Interviewer: We begin with the two sequences. The target is an ECF-subfamily RNA polymerase sigma-70 factor from Streptomyces, a protein that directs RNA polymerase to particular promoters.
Target: MTEVPAPGTAAWFLPAPDRRGHDRTRSRDQDGFEALYTGEMRAVTVFLMNLGASVYEAADAAHEAFLTLLPDKWRELEHPRAWLRTVAYRTYLRQATRLTHPLDSVPDRPGGTCPVDLVLLTEEQTTVLRALGRLSPAEREAMAWKLDGFTHEETARVLGKSPEAVRQAYVRARKRLITLLGLKREAESGE
And the starting binder, a 63-residue minibinder: MRRLSREEQREHLRRLRRAASTEEARDIAEEYREARARSDPDEPPSPPDEMFLSVLDHVVFDD

Co-folded model of the target and the binder:
Amino acid sequence: MTEVPAPGTAAWFLPAPDRRGHDRTRSRDQDGFEALYTGEMRAVTVFLMNLGASVYEAADAAHEAFLTLLPDKWRELEHPRAWLRTVAYRTYLRQATRLTHPLDSVPDRPGGTCPVDLVLLTEEQTTVLRALGRLSPAEREAMAWKLDGFTHEETARVLGKSPEAVRQAYVRARKRLITLLGLKREAESGE
Amino acid sequence: MRRLSREEQREHLRRLRRAASTEEARDIAEEYREARARSDPDEPPSPPDEMFLSVLDHVVFDD
């Protein structure tokens, strides 16, 4: 397993060189990586679905992101949760751009997406996923990071945006989701 | 939390859509959160279930 260079790596993800002390690396390597995998693989998959990925796309990109951490890269990251999501998101976008090319063969199925994804999702889950797909990229990003427990400040650092821009995109995303999902109640309250 | 059945998902979304007030919508979402908390911790929700629930909860609760 070789290190994968992180394109456009923000210094925020990498510690100063003196942070690479190995005070517990030999005795806890297996536990540390396995704990990160067990705790984060599902969450990264969900994060990508909140960004509009199908189940297959999300799982595949999450798995690839974890592979970039082997054998020992995970010990070098100061913010491995954010790193995983950043790598997985970039992987998903790269793959999705190629898959949405007009020259892809279109099967006789509705939607033109992978049939496995359509079979795996309930109609209700599909409704939510499609609503997420109606958001702008900035709105989906702000929502997905917020759903995963990151602050607007942390998200801004990851995305290279101001916290104010992230906050405004989140506010718009939430309002759009309320409308798209039919959850608006302003008529009762006189909105 | 055990896997959500299709009928449970349909009922949850239906109840949220028909809620007469923001307060009622929060009560409905909280019922689901409490039921989820009582489920088996060794059986996590599938990623599609979690996407579905987390989006709806967040929109309702606005944290």
Where does it sit?

Designer: On a surface built mostly from target helices. Val46, Met49, Val128, Leu132, Leu177 and Ile178 offer greasy patches, while Arg42, Glu124, Lys146 and Arg174 bring charge. The binder's helix 1 runs near Thr122, Glu124 and Leu181, and its helix 3 covers much of the greasy surface. Every structure here, and every gain, loss or draw, is computed, not measured; whether any of these designs really binds is unknown.

Interviewer: The first mutant pairs alanine 25 to isoleucine, in helix 2, with glutamate 50 to valine, in helix 3. Ala25 only brushes the target's Arg185; Glu50 lies against Val46. Does this cost us anything in predicted binding?

Designer: Yes, predicted binding is lost, and the starting design remains the incumbent. Ile25 now rests on Lys184, while Val50 stays on Val46. Perhaps a greasy side chain beside a charged lysine is a poor trade, but the mutations came together, so neither can be blamed.

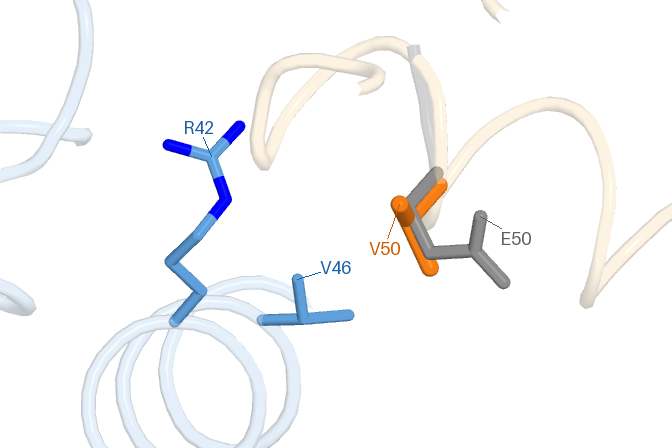
Glutamate 50 to valine, old side chain in gray and new one in orange, with the target's Arg42 and Val46 in blue. Dashes in these pictures mark polar contacts in a single prediction; the discussion ignores those that don't recur across predictions.

Interviewer: Next, two helix 3 mutations: proline 48 to alanine and valine 59 to leucine. Pro48 touches Met49, Val55, Leu121 and Gln125. Val59 packs against Leu177 and Ile178, and its backbone hydrogen-bonds to Arg174. Is predicted binding going down after this?

Designer: No, it goes up instead, and this mutant becomes the incumbent. Ala48 keeps only Gln125. Leu59 keeps the backbone bond and Leu177, and adds Arg174 and Leu183. A larger greasy side chain probably suits that patch, though the pair doesn't prove which mutation helps.

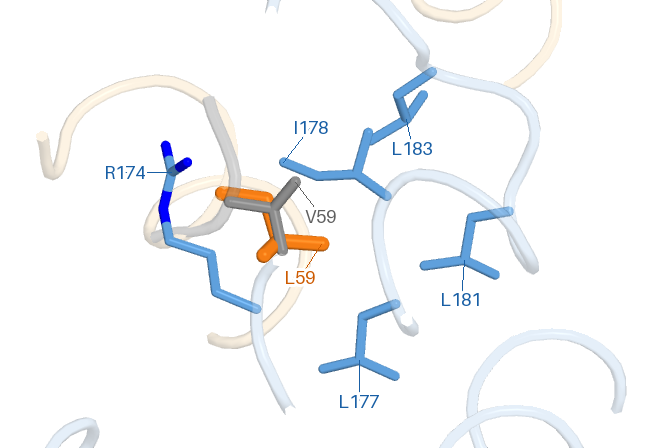
Valine 59 to leucine, with the target's Arg174, Leu177, Ile178, Leu181 and Leu183.

Interviewer: On that incumbent, arginine 10 to tryptophan in helix 1, plus proline 45 to valine in the loop before helix 3. Arg10 lies along Glu124, and Pro45's backbone hydrogen-bonds to Arg42. For predicted binding, an upgrade or a downgrade?

Designer: A large downgrade, so the incumbent stays. Trp10 still touches Glu124, and Val45 keeps the backbone bond. The likely reason is charge: arginine can pair with the acidic Glu124, and tryptophan cannot.

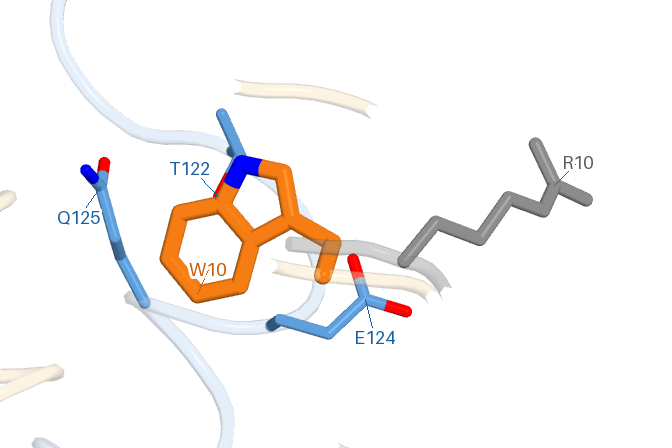
Arginine 10 to tryptophan, the old binder laid onto the new pose, with the target's Thr122, Glu124 and Gln125.

Interviewer: Now alanine 37 to glutamate in helix 2, with alanine 48 back to proline in helix 3. Ala37 has no lasting contact with the target; Ala48 rests on Gln125. Is this mutant predicted to be a poorer binder than the incumbent?

Designer: No, about an equivalent one, so the incumbent is kept. Pro48 regains Met49, Val55 and Leu121 but gives up Gln125, and Glu37 touches nothing steadily. The exchange at 48 may simply balance out, which would make leucine 59 the likelier source of the earlier gain.

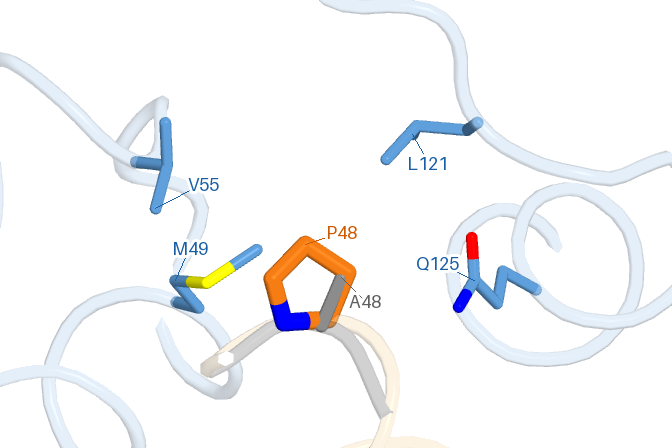
Alanine 48 to proline, with the target's Met49, Val55, Leu121 and Gln125.

Interviewer: Arginine 17 to glutamate, helix 1, and valine 55 to isoleucine, helix 3. Arg17's side chain hydrogen-bonds to the backbone of Leu181, and the binder's Val55 packs on Val128. Does predicted binding suffer?

Designer: Yes, heavily; the incumbent stays. The prediction no longer settles on a trustworthy arrangement, so there are no new contacts to read. Reversing the charge at 17 is a plausible cause, but isoleucine 55 can't be cleared.

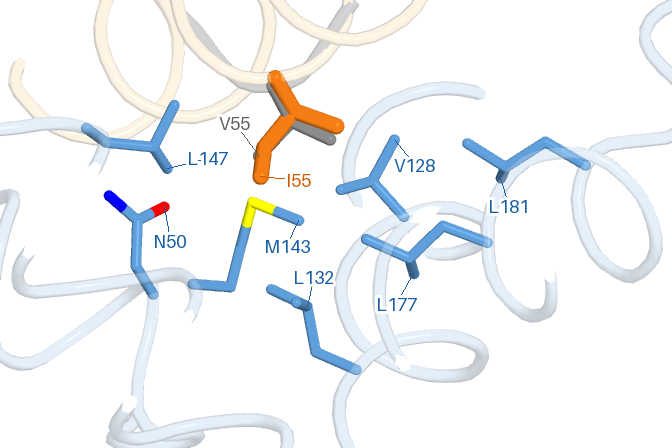
Valine 55 to isoleucine, with the target's Asn50, Val128, Leu132, Met143, Leu147, Leu177 and Leu181.

Interviewer: Then alanine 25 to glutamate in helix 2 and leucine 56 to glutamate in helix 3. Ala25 grazes Arg185, and Leu56 lies lightly near Leu181 and Leu183. Is predicted binding going down?

Designer: Yes, far down, and the incumbent is unchanged. Again the docking is too uncertain to interpret. A charged side chain beside two leucines is an unfavorable match, which may explain part of it.

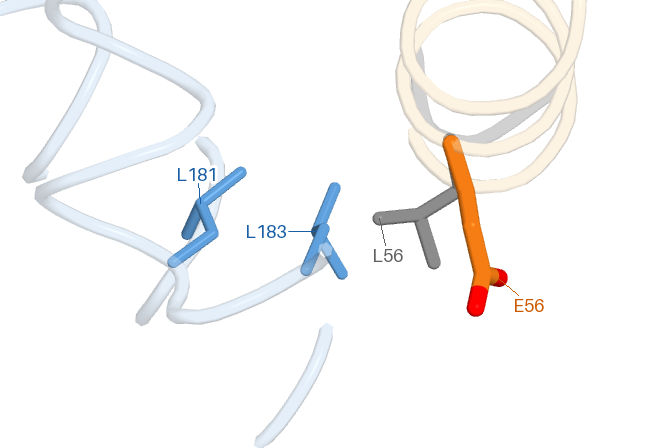
Leucine 56 to glutamate, with the target's Leu181 and Leu183.

Interviewer: What about leucine 56 to tyrosine, together with threonine 22 to serine in helix 2? Thr22 makes only passing contact with Arg185 and Glu186; Leu56 is as you just described. Is it an upgrade or a downgrade in predicted binding?

Designer: A downgrade, and a large one. The incumbent holds. Tyr56 actually touches more, namely Val128, Leu181 and Leu183, and Ser22 sits much as Thr22 did. But Glu50 leaves Val46, and Asp62 loses its hydrogen bond to Tyr170. Perhaps the bulkier tyrosine disturbs the surrounding fit.

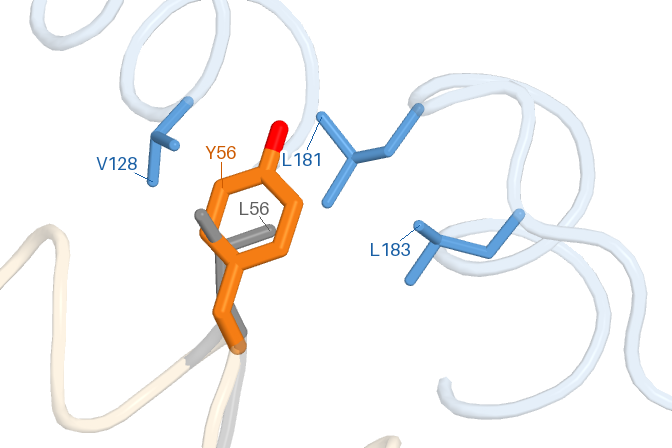
Leucine 56 to tyrosine, with the target's Val128, Leu181 and Leu183.

Interviewer: Two helix 1 mutations now: leucine 13 to phenylalanine and leucine 16 to tyrosine. Leu13 packs on Glu124, and Leu16 just reaches Leu183. Is this mutant a poorer predicted binder than the incumbent?

Designer: Yes, much poorer, so the incumbent remains. Phe13 adds Thr127 to Glu124, and Tyr16 presses more fully on Leu183. The contacts alone don't explain the drop; two larger aromatics may be too bulky here.

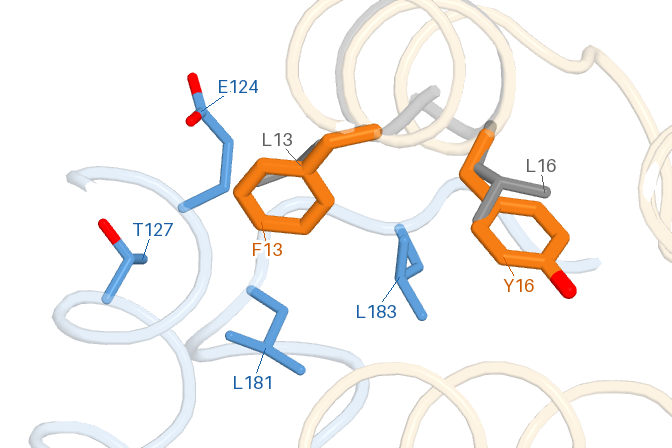
Leucine 13 to phenylalanine and leucine 16 to tyrosine, with the target's Glu124, Thr127, Leu181 and Leu183.

Interviewer: Arginine 17 again, this time to tyrosine, with serine 46 to glutamine in the loop before helix 3. Arg17 bonds to the backbone of Leu181; Ser46 skims Arg42 and Gln125. Does it cost predicted binding?

Designer: Yes, a great deal; we keep the incumbent. Tyr17 preserves the bond to Leu181's backbone and adds Glu124 and Leu183, while Gln46 only skims Arg42 and Leu120. Elsewhere, Gln9 loses its hydrogen bond to Thr122, and Arg10 comes away from Glu124. Losing the positive charge near Glu124 may matter, as it would for glutamate at 17.

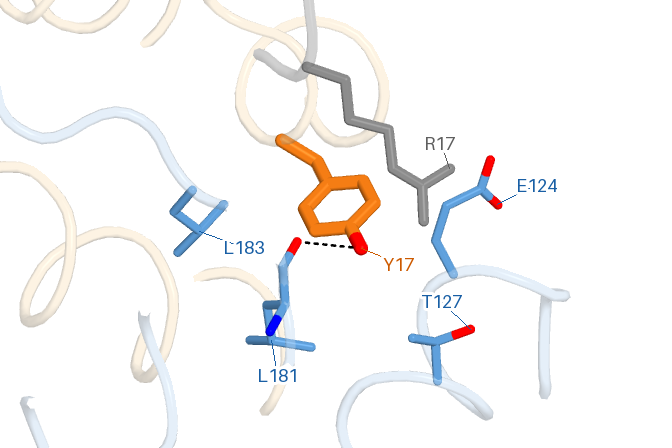
Arginine 17 to tyrosine, the old binder laid onto the new pose, with the target's Glu124, Thr127, Leu181 and Leu183.

Interviewer: In helix 3, proline 47 to tryptophan and leucine 59 to tyrosine. Pro47 touches Thr45; Leu59 covers Arg174, Leu177 and Leu183, with its backbone bonded to Arg174. Is predicted binding going down?

Designer: Yes, sharply. The incumbent stays, and the mutant's placement is too unsure to list contacts. Tyrosine is bulkier and more polar than leucine, which may suit this greasy patch less, but tryptophan 47 could equally be at fault.

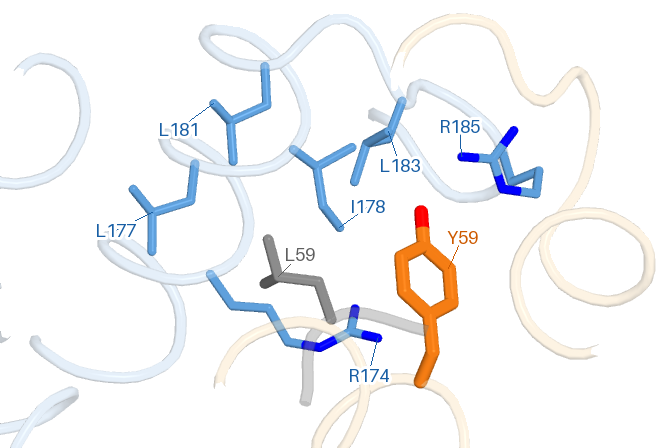
Leucine 59 to tyrosine, the variant laid onto the earlier design's pose, with the target's Arg174, Leu177, Ile178, Leu181, Leu183 and Arg185.

Interviewer: Back in helix 1: glutamine 9 to valine and leucine 16 to phenylalanine. Gln9 hydrogen-bonds to Thr122 and Gln125; Leu16 lightly meets Leu183. Upgrade or downgrade, as predicted?

Designer: A steep downgrade; no change of incumbent. No reliable pose emerges. Valine's side chain cannot hydrogen-bond, so the links to Thr122 and Gln125 would go, a likely part of the loss.

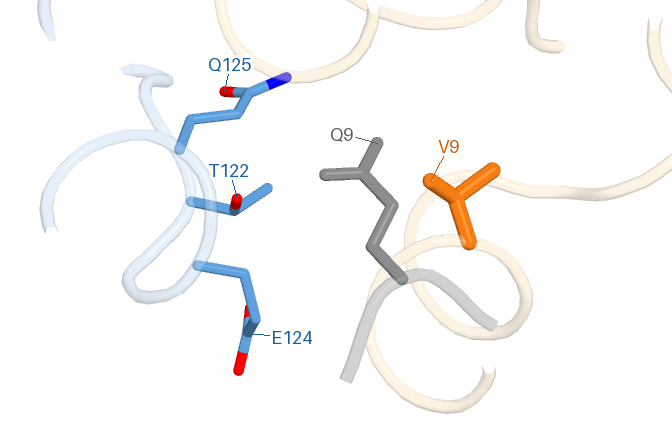
Glutamine 9 to valine, the variant laid onto the earlier design's pose, with the target's Thr122, Glu124 and Gln125.

Interviewer: Leucine 16 to phenylalanine returns, now beside phenylalanine 52 to lysine in helix 3. Phe52 packs on Glu124, Gln125 and Val128. Is this a poorer predicted binder than the incumbent?

Designer: Yes, far poorer, and the incumbent survives. The pose is again unreliable. Lysine could attract Glu124, but it gives up the aromatic surface facing Val128, probably a bad bargain. Phenylalanine 16 shares the suspicion.

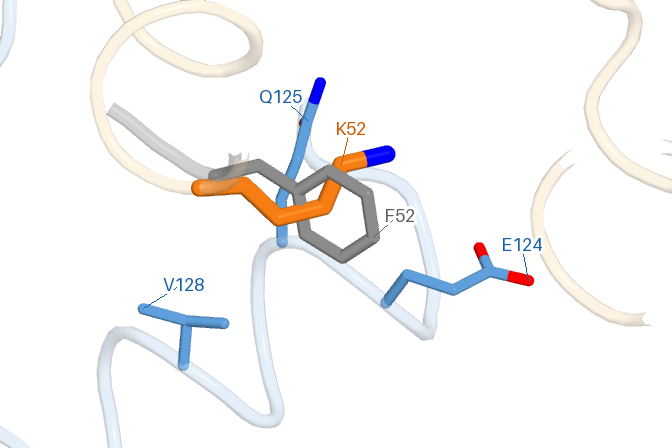
Phenylalanine 52 to lysine, with the target's Glu124, Gln125 and Val128.

Interviewer: Serine 46 to threonine in the loop, and glutamate 50 to leucine in helix 3. Ser46 hardly meets Arg42 and Gln125; Glu50 packs on Arg42 and Val46. Does this cost us predicted binding?

Designer: No, it gains predicted binding and becomes the new incumbent. Leu50 covers the same Arg42 and Val46, Thr46 has no lasting contact, and Pro45's backbone bond to Arg42 disappears. Leucine's greasy side chain probably suits Val46 better than a charged one. Valine 50 failed earlier, but alongside isoleucine 25, so the two results needn't conflict.

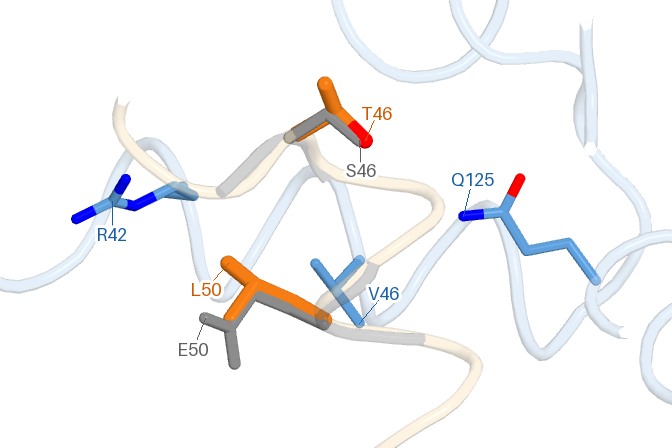
Glutamate 50 to leucine and serine 46 to threonine, with the target's Arg42, Val46 and Gln125.

Interviewer: From this incumbent, serine 21 to isoleucine, in the loop after helix 1, and leucine 59 to arginine. Ser21 slightly touches Arg185; Leu59 packs on Arg174, Leu177, Ile178 and Leu183. Is predicted binding going down?

Designer: Yes, by a lot, so the incumbent stands. The binder has no dependable placement. Arginine 59 would put a positive charge near Arg174, where like charges repel, a reasonable suspect.

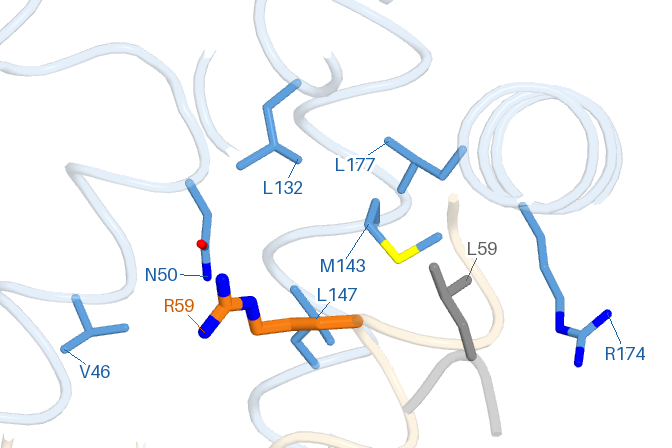
Leucine 59 to arginine, the variant laid onto the earlier design's pose, with the target's Val46, Asn50, Leu132, Met143, Leu147, Arg174 and Leu177.

Interviewer: Aspartate 49 to glutamate and phenylalanine 61 to asparagine, both in helix 3. Asp49 hydrogen-bonds to Gln125; Phe61 has no steady target contact. Is that an upgrade or a downgrade in predicted binding?

Designer: A large downgrade; the incumbent is retained. Glu49 merely grazes Gln125, and Gln9 no longer packs on Thr122 and Glu124. The same charge on a longer side chain seems to fit less well. Asparagine 61 still touches nothing steadily, so its share is unclear.

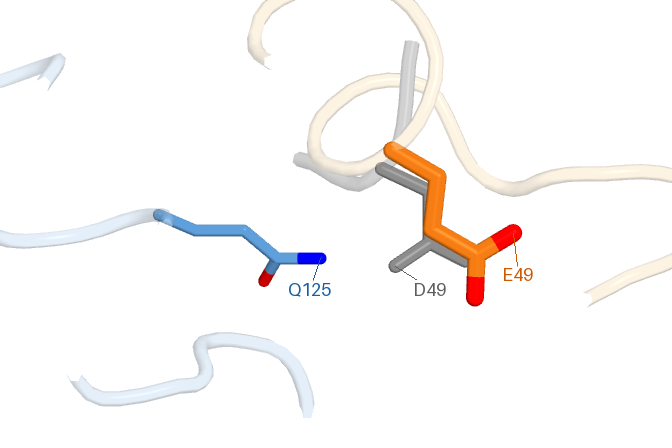
Aspartate 49 to glutamate, with the target's Gln125.

Interviewer: And aspartate 49 to glutamate with glutamate 8 to glutamine in helix 1? Glu8 has no steady contact, and Asp49 has that bond to Gln125. Is it a poorer predicted binder than the incumbent?

Designer: Yes, plainly poorer, and the incumbent stays. Glu49 again loses the hydrogen bond, Gln8 gains nothing, and Gln9 loses its hold on Thr122 and Glu124. Pro45's backbone bond to Arg42 returns without rescuing it. Both mutants with glutamate 49 lose, which points toward that mutation without isolating it.

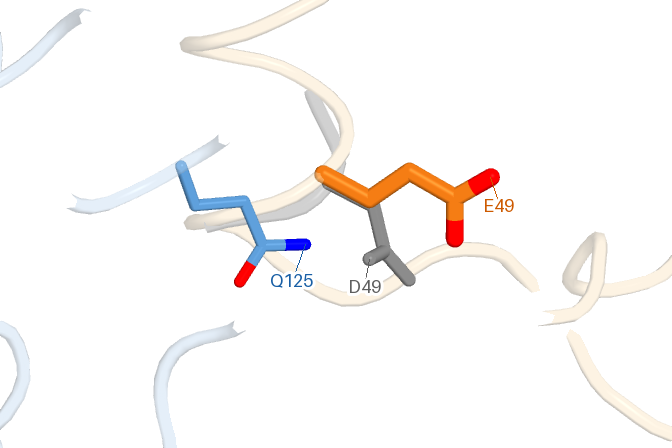
Aspartate 49 to glutamate in the mutant that also carries glutamine 8, with the target's Gln125.

Interviewer: So which design is best overall?

Designer: The one with threonine 46, alanine 48, leucine 50 and leucine 59, predicted to be far better than the start.
Best design: MRRLSREEQREHLRRLRRAASTEEARDIAEEYREARARSDPDEPPTPADLMFLSVLDHLVFDD

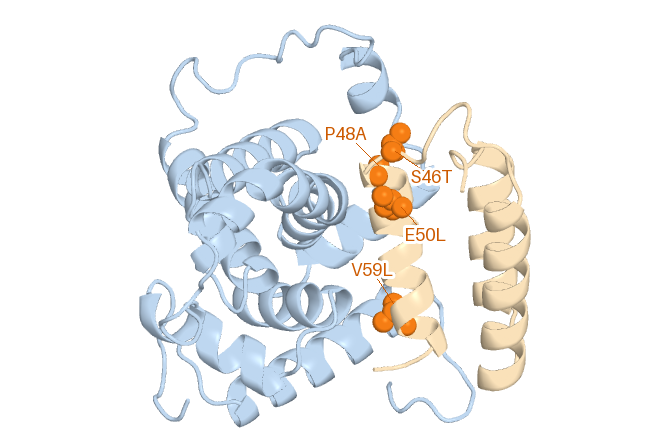
The whole complex, target in pale blue and binder in pale orange, with the side chains that differ from the start as orange spheres.

Interviewer: What, then, does this target want from a binder?

Designer: The predictions favor a greasy helix 3 framed by well-placed polar groups. Leucine at 59 suits Leu177, Ile178 and Leu183; tyrosine and arginine there both sit in losing pairs. Leucine at 50 looks good over Arg42 and Val46, and phenylalanine at 52 is worth keeping against Val128. Met51 and Val55 also cover the greasy surface: Met51 is untested, and isoleucine 55 appears only in a losing pair.

Around that core, the predictions favor arginine at 10 for Glu124, arginine at 17 for Leu181's backbone, glutamine at 9 for Thr122 and Gln125, and the short aspartate at 49 for Gln125. Position 48 seems tolerant of alanine or proline. What to avoid is charge or extra bulk at 56, aromatics at 16, and the assumption that more contact means better binding: tyrosine at 56 and at 17 both touch more, in mutants predicted to be far worse. Most of these mutations came in pairs, so these are leanings, not proofs.